# Redesigning a minibinder against ZnuA

ZnuA is the zinc-capturing protein of a bacterial ABC transporter, here from Gammaproteobacteria.

Target sequence: MQFFPFKRSLMALLLMTISLSVTAEPLKVLASIKPLQLIAQAITEGVTSTDVLLPPGSSPHSHSLKPSDARKLRNADVIFWVGPSMESFLPKMLTGSKGVVAVSMMDIQGIRLRSSVEDEDHVHQHDEEHDHGEFDPHIWLSTENARVIAREMTRVLVLADKANKAQYQENLELFIKSMDKTDARNGLKIKQSGNKPFFVFHNAYGYLQDQYGLKVAGYFTLNPEQQPGARHLINLKGQLNEAGASCIFREPQFQPAYIDRLTEGLSVRVGVLDPLAENIESGPASYANFINQLVDNITECIQRAARMNGKIS

Starting binder, 67 residues: MSKEEKLKKFILKEYGVKAKKAKKNGKTYYFSSKDLFFRYRNGILYVYERRGKYFYLVEAFPESEIK

A model of the two together, with the target as the first chain:
Amino acid sequence: MQFFPFKRSLMALLLMTISLSVTAEPLKVLASIKPLQLIAQAITEGVTSTDVLLPPGSSPHSHSLKPSDARKLRNADVIFWVGPSMESFLPKMLTGSKGVVAVSMMDIQGIRLRSSVEDEDHVHQHDEEHDHGEFDPHIWLSTENARVIAREMTRVLVLADKANKAQYQENLELFIKSMDKTDARNGLKIKQSGNKPFFVFHNAYGYLQDQYGLKVAGYFTLNPEQQPGARHLINLKGQLNEAGASCIFREPQFQPAYIDRLTEGLSVRVGVLDPLAENIESGPASYANFINQLVDNITECIQRAARMNGKIS
Amino acid sequence: MSKEEKLKKFILKEYGVKAKKAKKNGKTYYFSSKDLFFRYRNGILYVYERRGKYFYLVEAFPESEIK
């Protein structure tokens, strides 16, 4: 008499186990660069993992496609990338793809775009002719843009994987709250640092500057694949010398000798900024950790430079 | 009618502005008028609104919607 209830309970457990084991493969999510993977991973937490196309140390500007890269692109269900002005190699690879959803983050609704202004000389502000339609592609360095990106990633993932909608939406809410905490933390740290101007290796930090009111005084190069001209280097060295004890930041992908030679005989402190998050461990808090690390590296250097000037913080 | 003229006509109809071609780069067209900036690429017209130093993507029209 008890055999039927026991069989039904065992059959229900087996069906639930078999159903979980036989369910469709997890959605294959690919990000072009690590900073986008960090945002996507916050949304996919507890559902699937997010892979990255370009390994740390590779430049999206100069990357040569490998057969393994083409395989990752073909095997992905969803691809998040910055856009043609960043990953110039991707449009050709994406044109022939069927059944893949590829989303350019520079082309999503509500994205906040900064002009690629090369000339910050500000001689004439009413000259509209430099408005030639180029945008700064380093959009992930704005936590405001990171919120927009995360909302779009969630929308896309829900459409591609409806069964996990609730988990994606819960993860989005957690990410948005994490960005609020990140911005409050970093705003306070920057204020407490004195927020003095600093110098960078390449002009990638406009979104971060605007997000927190940071002050980038100059850069070594506009394009990390090109050496600056002698006139620019002379002007930059003059600016560094006039600044007194100040900060210049190198990037891990480039030889420190450029910065060492530039700063020889000057009272400048050399720090490190990595706009590609090379050393950030992947996880649900990793984008926040990435932004916090950038701000911590800037503010620590600024505070140390202020002590070298003999100013008491 | 050329692609440029079709796009300008659509922009005038949709937004009431006479957009001037700012640039062409390959198959990409750029137009601007006052606080609006337009990019046409791969059969999609992207519309941006300038707010201070930023441009905000506010709308996009696929080719099927461009008459």
């Amino acid at each position: 008499m008890q055999f039927f209830p026991f069989k039904r309970s065992l059959m229900a457990l087996l069906l639930m186990t078999i159903s979980l084991s036989v369910t469709a493969e997890p959605l294959k999510v690919l990000a072009s660069i690590k900073p986008l993977q960090l945002i996507a991973q916050a949304i996919t937490e507890g559902v699937t993992s997010t892979d990255v196309l370009l390994p740390p140390g590779s430049s999206p500007h100069s990357h040569s496609l490998k057969p393994s890269d083409a395989r990752k692109l073909r095997n992905a269900d969803v691809i998040f990338w910055v856009g043609p002005s960043m990953e110039s190699f991707l449009p050709k690879m994406l044109t022939g793809s069927k059944g893949v959803v590829a989303v350019s983050m520079m082309d999503i609704q509500g994205i906040r775009l900064r002009s690629s202004v090369e000339d910050e000389d500000h001689v004439h502000q009413h000259d509209e002719e430099h408005d030639h339609g180029e945008f700064d592609p380093h959009i992930w360095l704005s936590t405001e843009n990171a919120r927009v990106i995360a909302r779009e990633m969630t929308r896309v993932l829900v459409l591609a994987d409806k069964a996990n909608k609730a988990q994606y939406q819960e993860n989005l809410e957690l990410f948005i709250k994490s960005m609020d905490k990140t911005d409050a933390r970093n705003g306070l740290k920057i204020k407490q640092s004195g927020n003095k101007p600093f110098f960078v290796f390449h002009n990638a930090y406009g979104y971060l500057q605007d997000q927190y009111g940071l002050k980038v005084a100059g850069y070594f190069t506009l394009n990390p694949e090109q050496q600056p001209g002698a006139r620019h280097l002379i002007n930059l060295k003059g600016q560094l010398n006039e600044a007194g004890a100040s900060c210049i930041f190198r990037e891990p992908q480039f030889q420190p000798a450029y910065i060492d030679r530039l700063t020889e005989g000057l009272s400048v402190r050399v720090g490190v900024l990595d706009p590609l998050a090379e050393n950030i461990e992947s996880g649900p808090a990793s984008y926040a950790n990435f932004i916090n690390q950038l701000v911590d590296n800037i503010t620590e250097c600024i505070q140390r430079a202020a002590r070298m000037n003999g100013k008491i913080s | 009618m050329s692609k440029e003229e079709k796009l300008k006509k659509f922009i005038l109809k949709e937004y009431g502005v006479k957009a001037k071609k700012a640039k062409k780069n390959g198959k990409t067209y750029y137009f601007s008028s006052k606080d609006l900036f337009f990019r046409y690429r791969n059969g999609i017209l992207y519309v941006y609104e300038r707010r201070g130093k930023y441009f905000y993507l506010v709308e996009a029209f696929p080719e099927s919607e461009i008459k």

The site consisted mostly of target loops, including Asp107 to Arg114 and His132 to Phe135, with Pro84 and helical Asp210 nearby. The binder met it with a β-sheet whose fifth strand formed backbone hydrogen bonds to the target's Gly110 and Leu113.

All structures were model-generated, and all binding effects were predicted from them rather than measured. Each mutant was made from, and compared with, the best binder so far, called the working design. Every replacement was in the binder.

## 1. Tyr46Phe and Phe55Trp

Tyr46, on strand 4, lay against the target's Asp107. Phe55, on strand 5, made the backbone bond to target Leu113 and touched Phe135. The replacements were predicted to weaken binding. The mutant could not be placed reliably, so the lost hydroxyl and the larger ring both remained suspects.

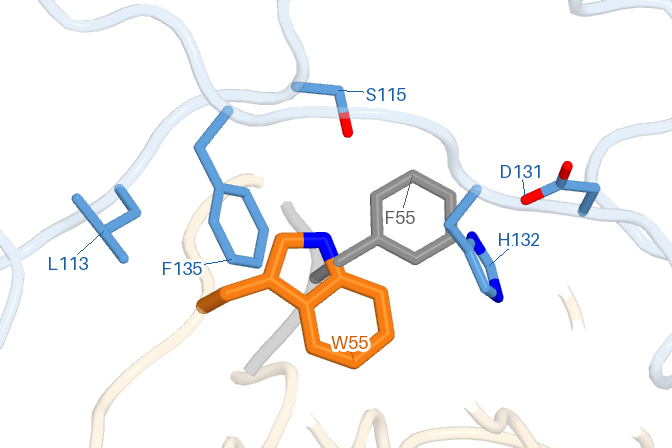
Phe55Trp near target Leu113 and Phe135, with the old side chain gray, the new one orange and target residues blue. These views use one predicted model apiece and draw its polar contacts as dashes; a bond that most other predictions lack is treated as absent in the text.

## 2. Tyr54Leu and Phe55Tyr

Beside Phe55, binder Tyr54 touched the target's Arg112, Arg114 and Asp210, hydrogen-bonding to the last. This variant showed reduced predicted binding, and its position was uncertain. Leucine offers neither a flat face for arginines nor a hydroxyl for aspartate, a plausible cost, although Phe55Tyr may have contributed.

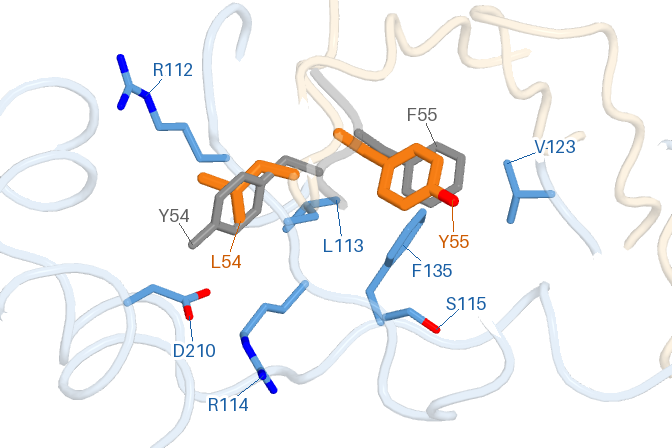
Tyr54Leu and Phe55Tyr near target Arg112, Leu113, Arg114, Phe135 and Asp210.

## 3. Arg41Met, Lys53Pro and Tyr54Glu

Arg41, on strand 3, touched target Pro84, while the loop residue Lys53 formed a salt bridge with target Asp210, Tyr54's partner. After these replacements, the model forecast a loss in affinity and gave no dependable arrangement. Removing a positive charge and adding a negative one near Asp210 may have been unfavorable.

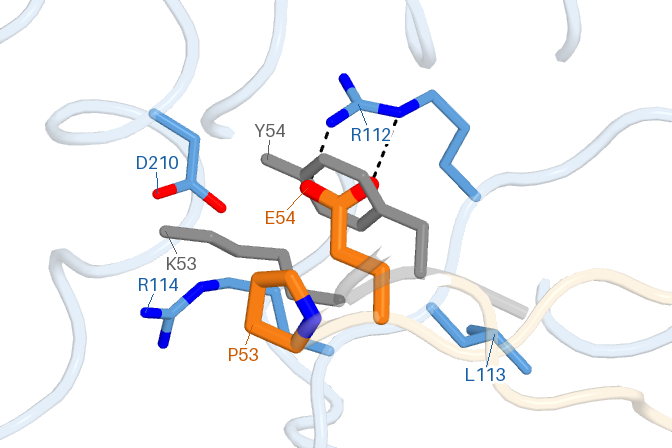
Lys53Pro and Tyr54Glu near target Arg112, Arg114 and Asp210.

## 4. Phe55Trp

Phe55, the contact for target Leu113 and Phe135, was now changed alone. Tryptophan was predicted to weaken binding, again without a reliable placement. Its bulk perhaps fitted poorly in this version of the interface, which could also account for mutant 1.

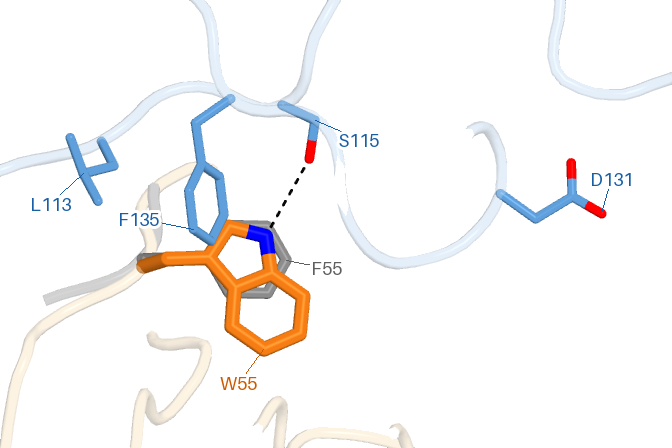
Phe55Trp near target Leu113, Ser115, Asp131 and Phe135.

## 5. Tyr56Phe

Tyr56, on strand 5, rested against target Arg112. The variant showed essentially unchanged predicted binding and was not kept. Phenylalanine preserved that contact, suggesting the hydroxyl was dispensable, although binder Tyr30 and Phe37 lost touch with target Gly133.

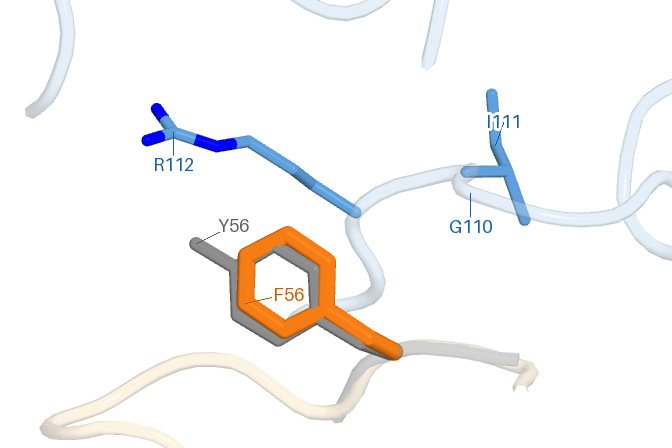
Tyr56Phe near target Gly110, Ile111 and Arg112.

## 6. Arg39Thr and Tyr48Leu

Arg39, on strand 3, formed a salt bridge with target Asp107, and Tyr48, on strand 4, covered target Leu113 and Phe135. With both replaced, predicted affinity fell. No trustworthy complex emerged, but the shorter side chains may have sacrificed charge pairing, hydrophobic coverage or both.

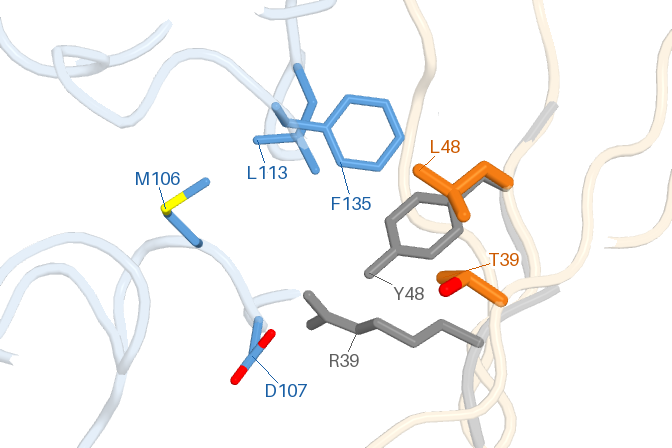
Arg39Thr and Tyr48Leu near target Met106, Asp107, Leu113 and Phe135.

## 7. Ser32Arg

Ser32, on strand 2, had no consistent partner. Arginine left predicted binding about the same and was not kept. It formed a salt bridge with target Asp131, and binder Tyr48 gained a hydrogen bond to target Asp107. However, binder Leu57 lost its packing against target Asp107 to Gln109, possibly cancelling those gains.

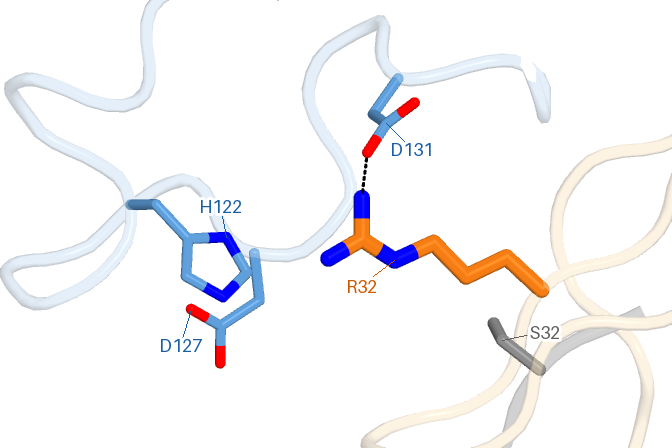
Ser32Arg near target His122, Asp127 and Asp131.

## 8. Ser32Arg, Arg41Gln and Asn42Leu

Ser32 and the loop residue Asn42 lacked steady contacts, while Arg41 touched target Pro84. This variant showed improved predicted binding and became the working design.

Gln41 stayed against Pro84, Leu42 grazed the target's Pro91 and Thr95, and Arg32 had no regular partner. The binder shifted: its Tyr48 bonded to target Asp107 and its Tyr54 reached Leu113, while its Leu57 lost the backbone bond to Gly110. The repositioning may have helped, but no single replacement could be credited.

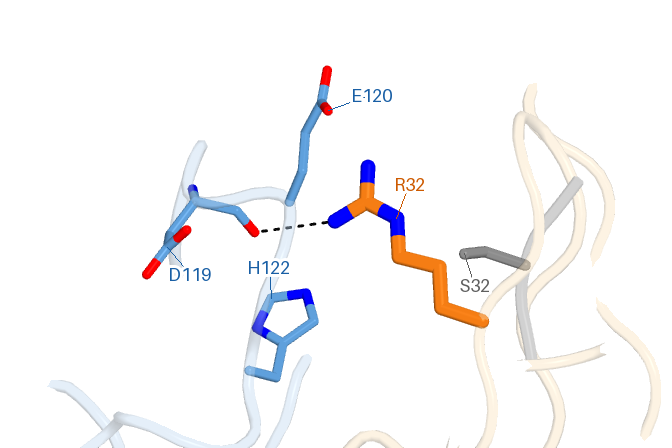
Ser32Arg near target Asp119, Glu120 and His122.

## 9. Phe37Asp, Arg39Tyr and Tyr56Val

Phe37, on strand 3, lay against target Glu134 and Phe135. Arg39 touched target Pro84 and paired with Asp107, and Tyr56 met Arg112. The replacements brought a large loss in predicted affinity, with no convincing placement. Putting aspartate beside an acidic and an aromatic residue was plausibly costly, as was giving up the salt bridge or the ring at 56.

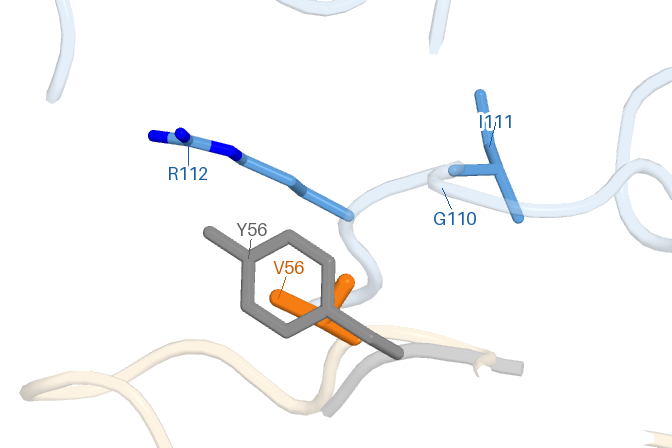
Tyr56Val near target Gly110, Ile111 and Arg112.

## 10. Tyr30Gln, Arg39Asn and Leu57Gln

Tyr30, on strand 2, now had no steady contact. Arg39 still paired with target Asp107, and Leu57, on strand 5, touched Asp107 and Ile108. The replacements were predicted to weaken binding.

In the shifted complex, Gln30 made no steady contact, Asn39 hydrogen-bonded to Asp107, and Gln57 bonded to that residue's backbone. Neutral hydrogen bonds apparently substituted poorly for a salt bridge and nonpolar packing, even though binder Arg32 gained a salt bridge with target Glu134.

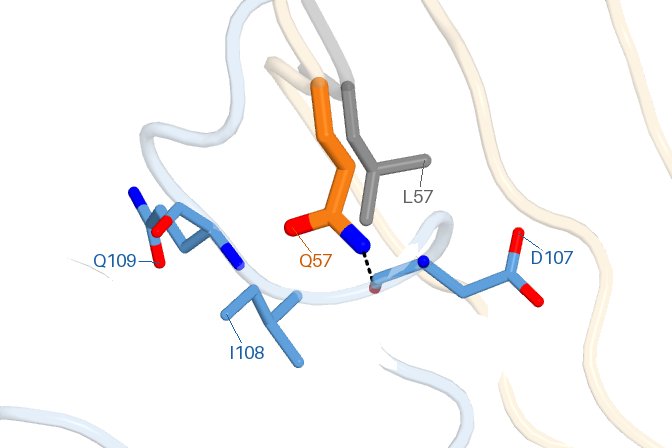
Leu57Gln near target Asp107, Ile108 and Gln109.

## 11. Phe55Trp

Phe55 still bonded to target Leu113 through its backbone and touched Phe135. This time the tryptophan variant showed improved predicted binding, and it became the working design.

Trp55 kept both contacts and added a hydrogen bond to target Ser115. The binder moved, its Arg32 pairing with target Glu134 and its Tyr54 leaving Leu113. The same replacement had hurt in mutant 4, so the changes from mutant 8 presumably let the larger ring fit. A replacement's value can depend on the rest of the design.

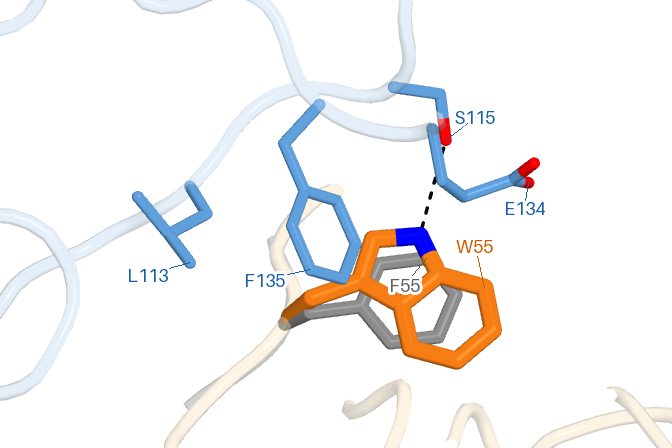
Phe55Trp near target Leu113, Ser115, Glu134 and Phe135.

## 12. Lys23Trp and Tyr48Phe

Lys23, on strand 1, formed a salt bridge with target Asp131. Tyr48 hydrogen-bonded to target Asp107 and covered Leu113 and Phe135. After the replacements, predicted affinity rose, and both were carried forward.

Trp23 only brushed Asp131, while Phe48 kept the hydrophobic contacts without the hydrogen bond. The contacts did not explain the gain, but suggested that neither polar interaction was essential.

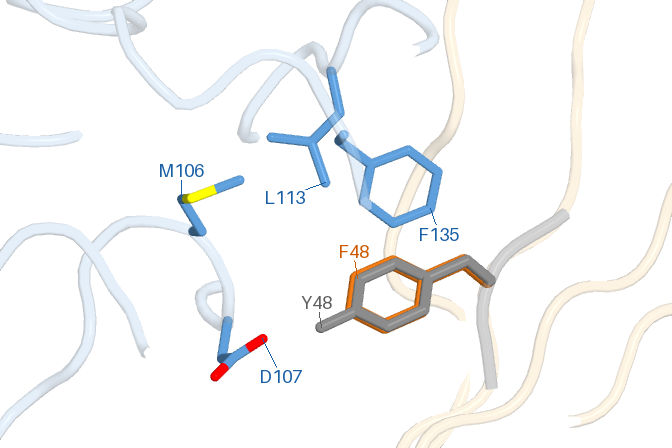
Tyr48Phe near target Met106, Asp107, Leu113 and Phe135.

## 13. Lys3Met and Asn25Lys

Neither Lys3, in the first helix, nor Asn25, on strand 1, steadily touched the target. The replacements left predicted binding essentially unchanged and were not kept. The new side chains also stayed out of contact, which probably explained the tie.

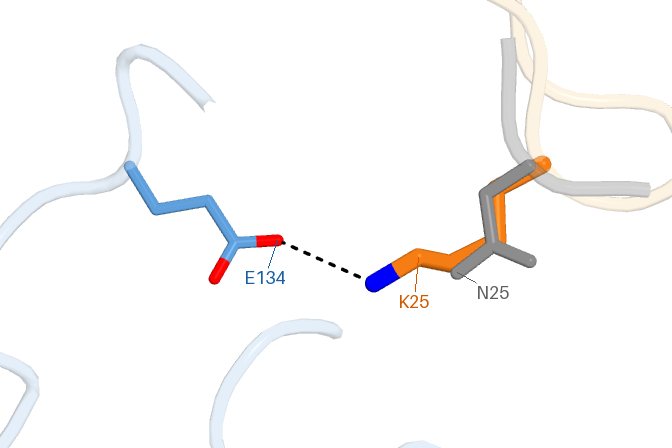
Asn25Lys with target Glu134.

## 14. Gln41Ile, Trp55Tyr and Leu57Phe

Gln41 touched target Pro84, Trp55 engaged target Leu113, Ser115 and Phe135, and Leu57 touched only target Ile108. The variant showed improved predicted binding and became the working design.

Ile41 reached both Pro84 and Pro91, and Phe57 spread across Asp107 to Gln109. Tyr55 gave up the Ser115 bond but kept the other contacts. Binder Arg39 added a salt bridge with target Glu134, Tyr56 reached Gly110, and Val58 regained a backbone hydrogen bond to Gln109. Broader nonpolar packing may have seated the sheet better, though the individual contributions were unresolved.

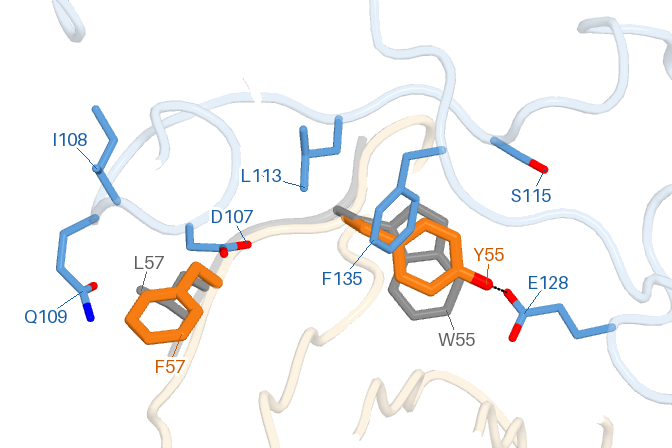
Trp55Tyr and Leu57Phe near target Asp107, Ile108, Gln109, Leu113, Ser115 and Phe135.

## 15. Phe37Leu and Phe57Leu

Phe37 lay on target Glu134 and Phe135, and Phe57 on target Asp107 to Gln109. With both rings replaced, predicted affinity dropped sharply.

Leu37 kept its partners, but Leu57 touched only Ile108. The binder shifted, its Tyr54 losing target Leu113 and its Tyr56 losing Gly110 and Ile111. This suggested a loosened fifth strand, although Phe37Leu could have shared the blame.

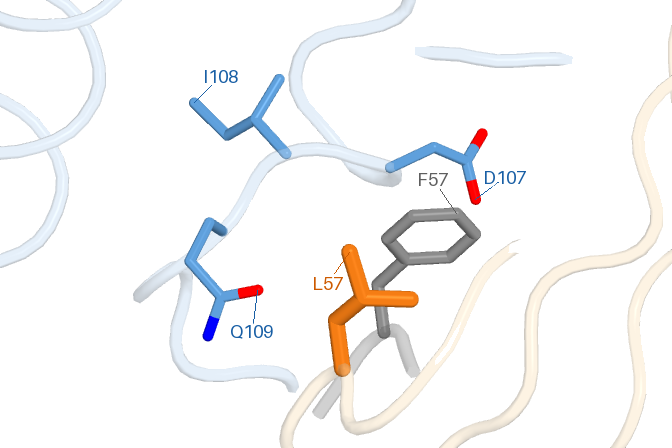
Phe57Leu near target Asp107, Ile108 and Gln109.

## 16. Tyr55Trp, Phe57Leu and Val58Ile

Tyr55 engaged target Leu113 and Phe135, Phe57 covered target Asp107 to Gln109, and Val58 bonded through its backbone to Gln109. The replacements were predicted to weaken binding.

Trp55 recovered the bond to target Ser115. Leu57 packed only against Ile108 and took over the Gln109 bond, leaving Ile58 without a steady partner. Binder Tyr56 again lost target Gly110 and Ile111. That repeated pattern pointed toward a role for Phe57's ring, without isolating it.

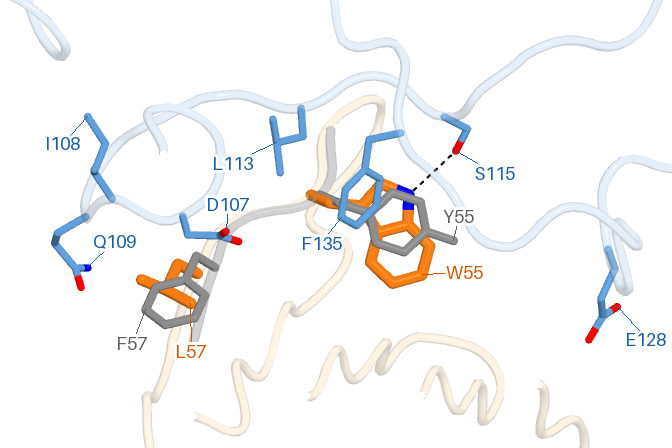
Tyr55Trp and Phe57Leu near target Asp107, Ile108, Gln109, Leu113, Ser115 and Phe135.

## What this target wants from a binder

Mutant 14 was the best design, with a confidently modelled interface and far better predicted binding than the start. It carried Lys23Trp, Ser32Arg, Arg41Ile, Asn42Leu, Tyr48Phe, Phe55Tyr and Leu57Phe.

Final sequence: MSKEEKLKKFILKEYGVKAKKAWKNGKTYYFRSKDLFFRYILGILYVFERRGKYYYFVEAFPESEIK

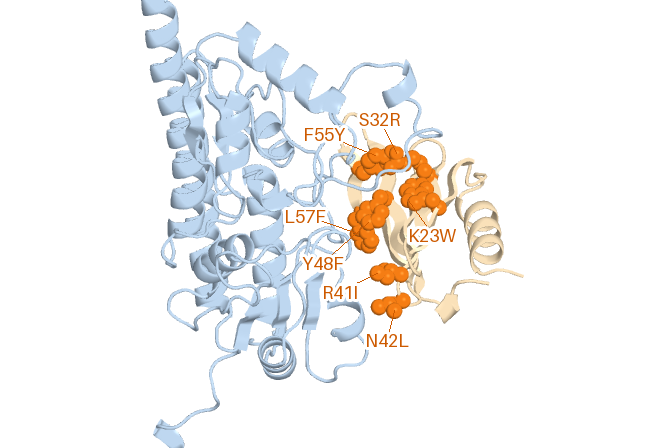
The final complex, with the target pale blue, the binder pale orange and side chains that differ from the start as orange spheres.

The predictions favored an aromatic-rich fifth strand lying along target Asp107 to Arg114, with backbone bonds from binder positions 55 and 58. Binder Tyr54 suited the target's arginines and Asp210, a ring at 56 suited Arg112, and Phe57 covered Asp107 to Gln109. Binder rings at 37, 48 and 55 gathered around target Phe135, with the best ring at 55 depending on context.

Around this core, the favored design paired binder Arg39 with target Asp107 and Glu134, and binder Lys53 with Asp210. Its nonpolar Ile41 and Leu42 met the target's prolines, while its Trp23 and Arg32 bonded to the backbone of target His132 and Gly133.

Although most of the evidence came from combined replacements, the predictions argued against removing the core rings, neutralizing Arg39, or placing acidic side chains at 37 or 54. They also discouraged trading broad packing for an extra hydrogen bond.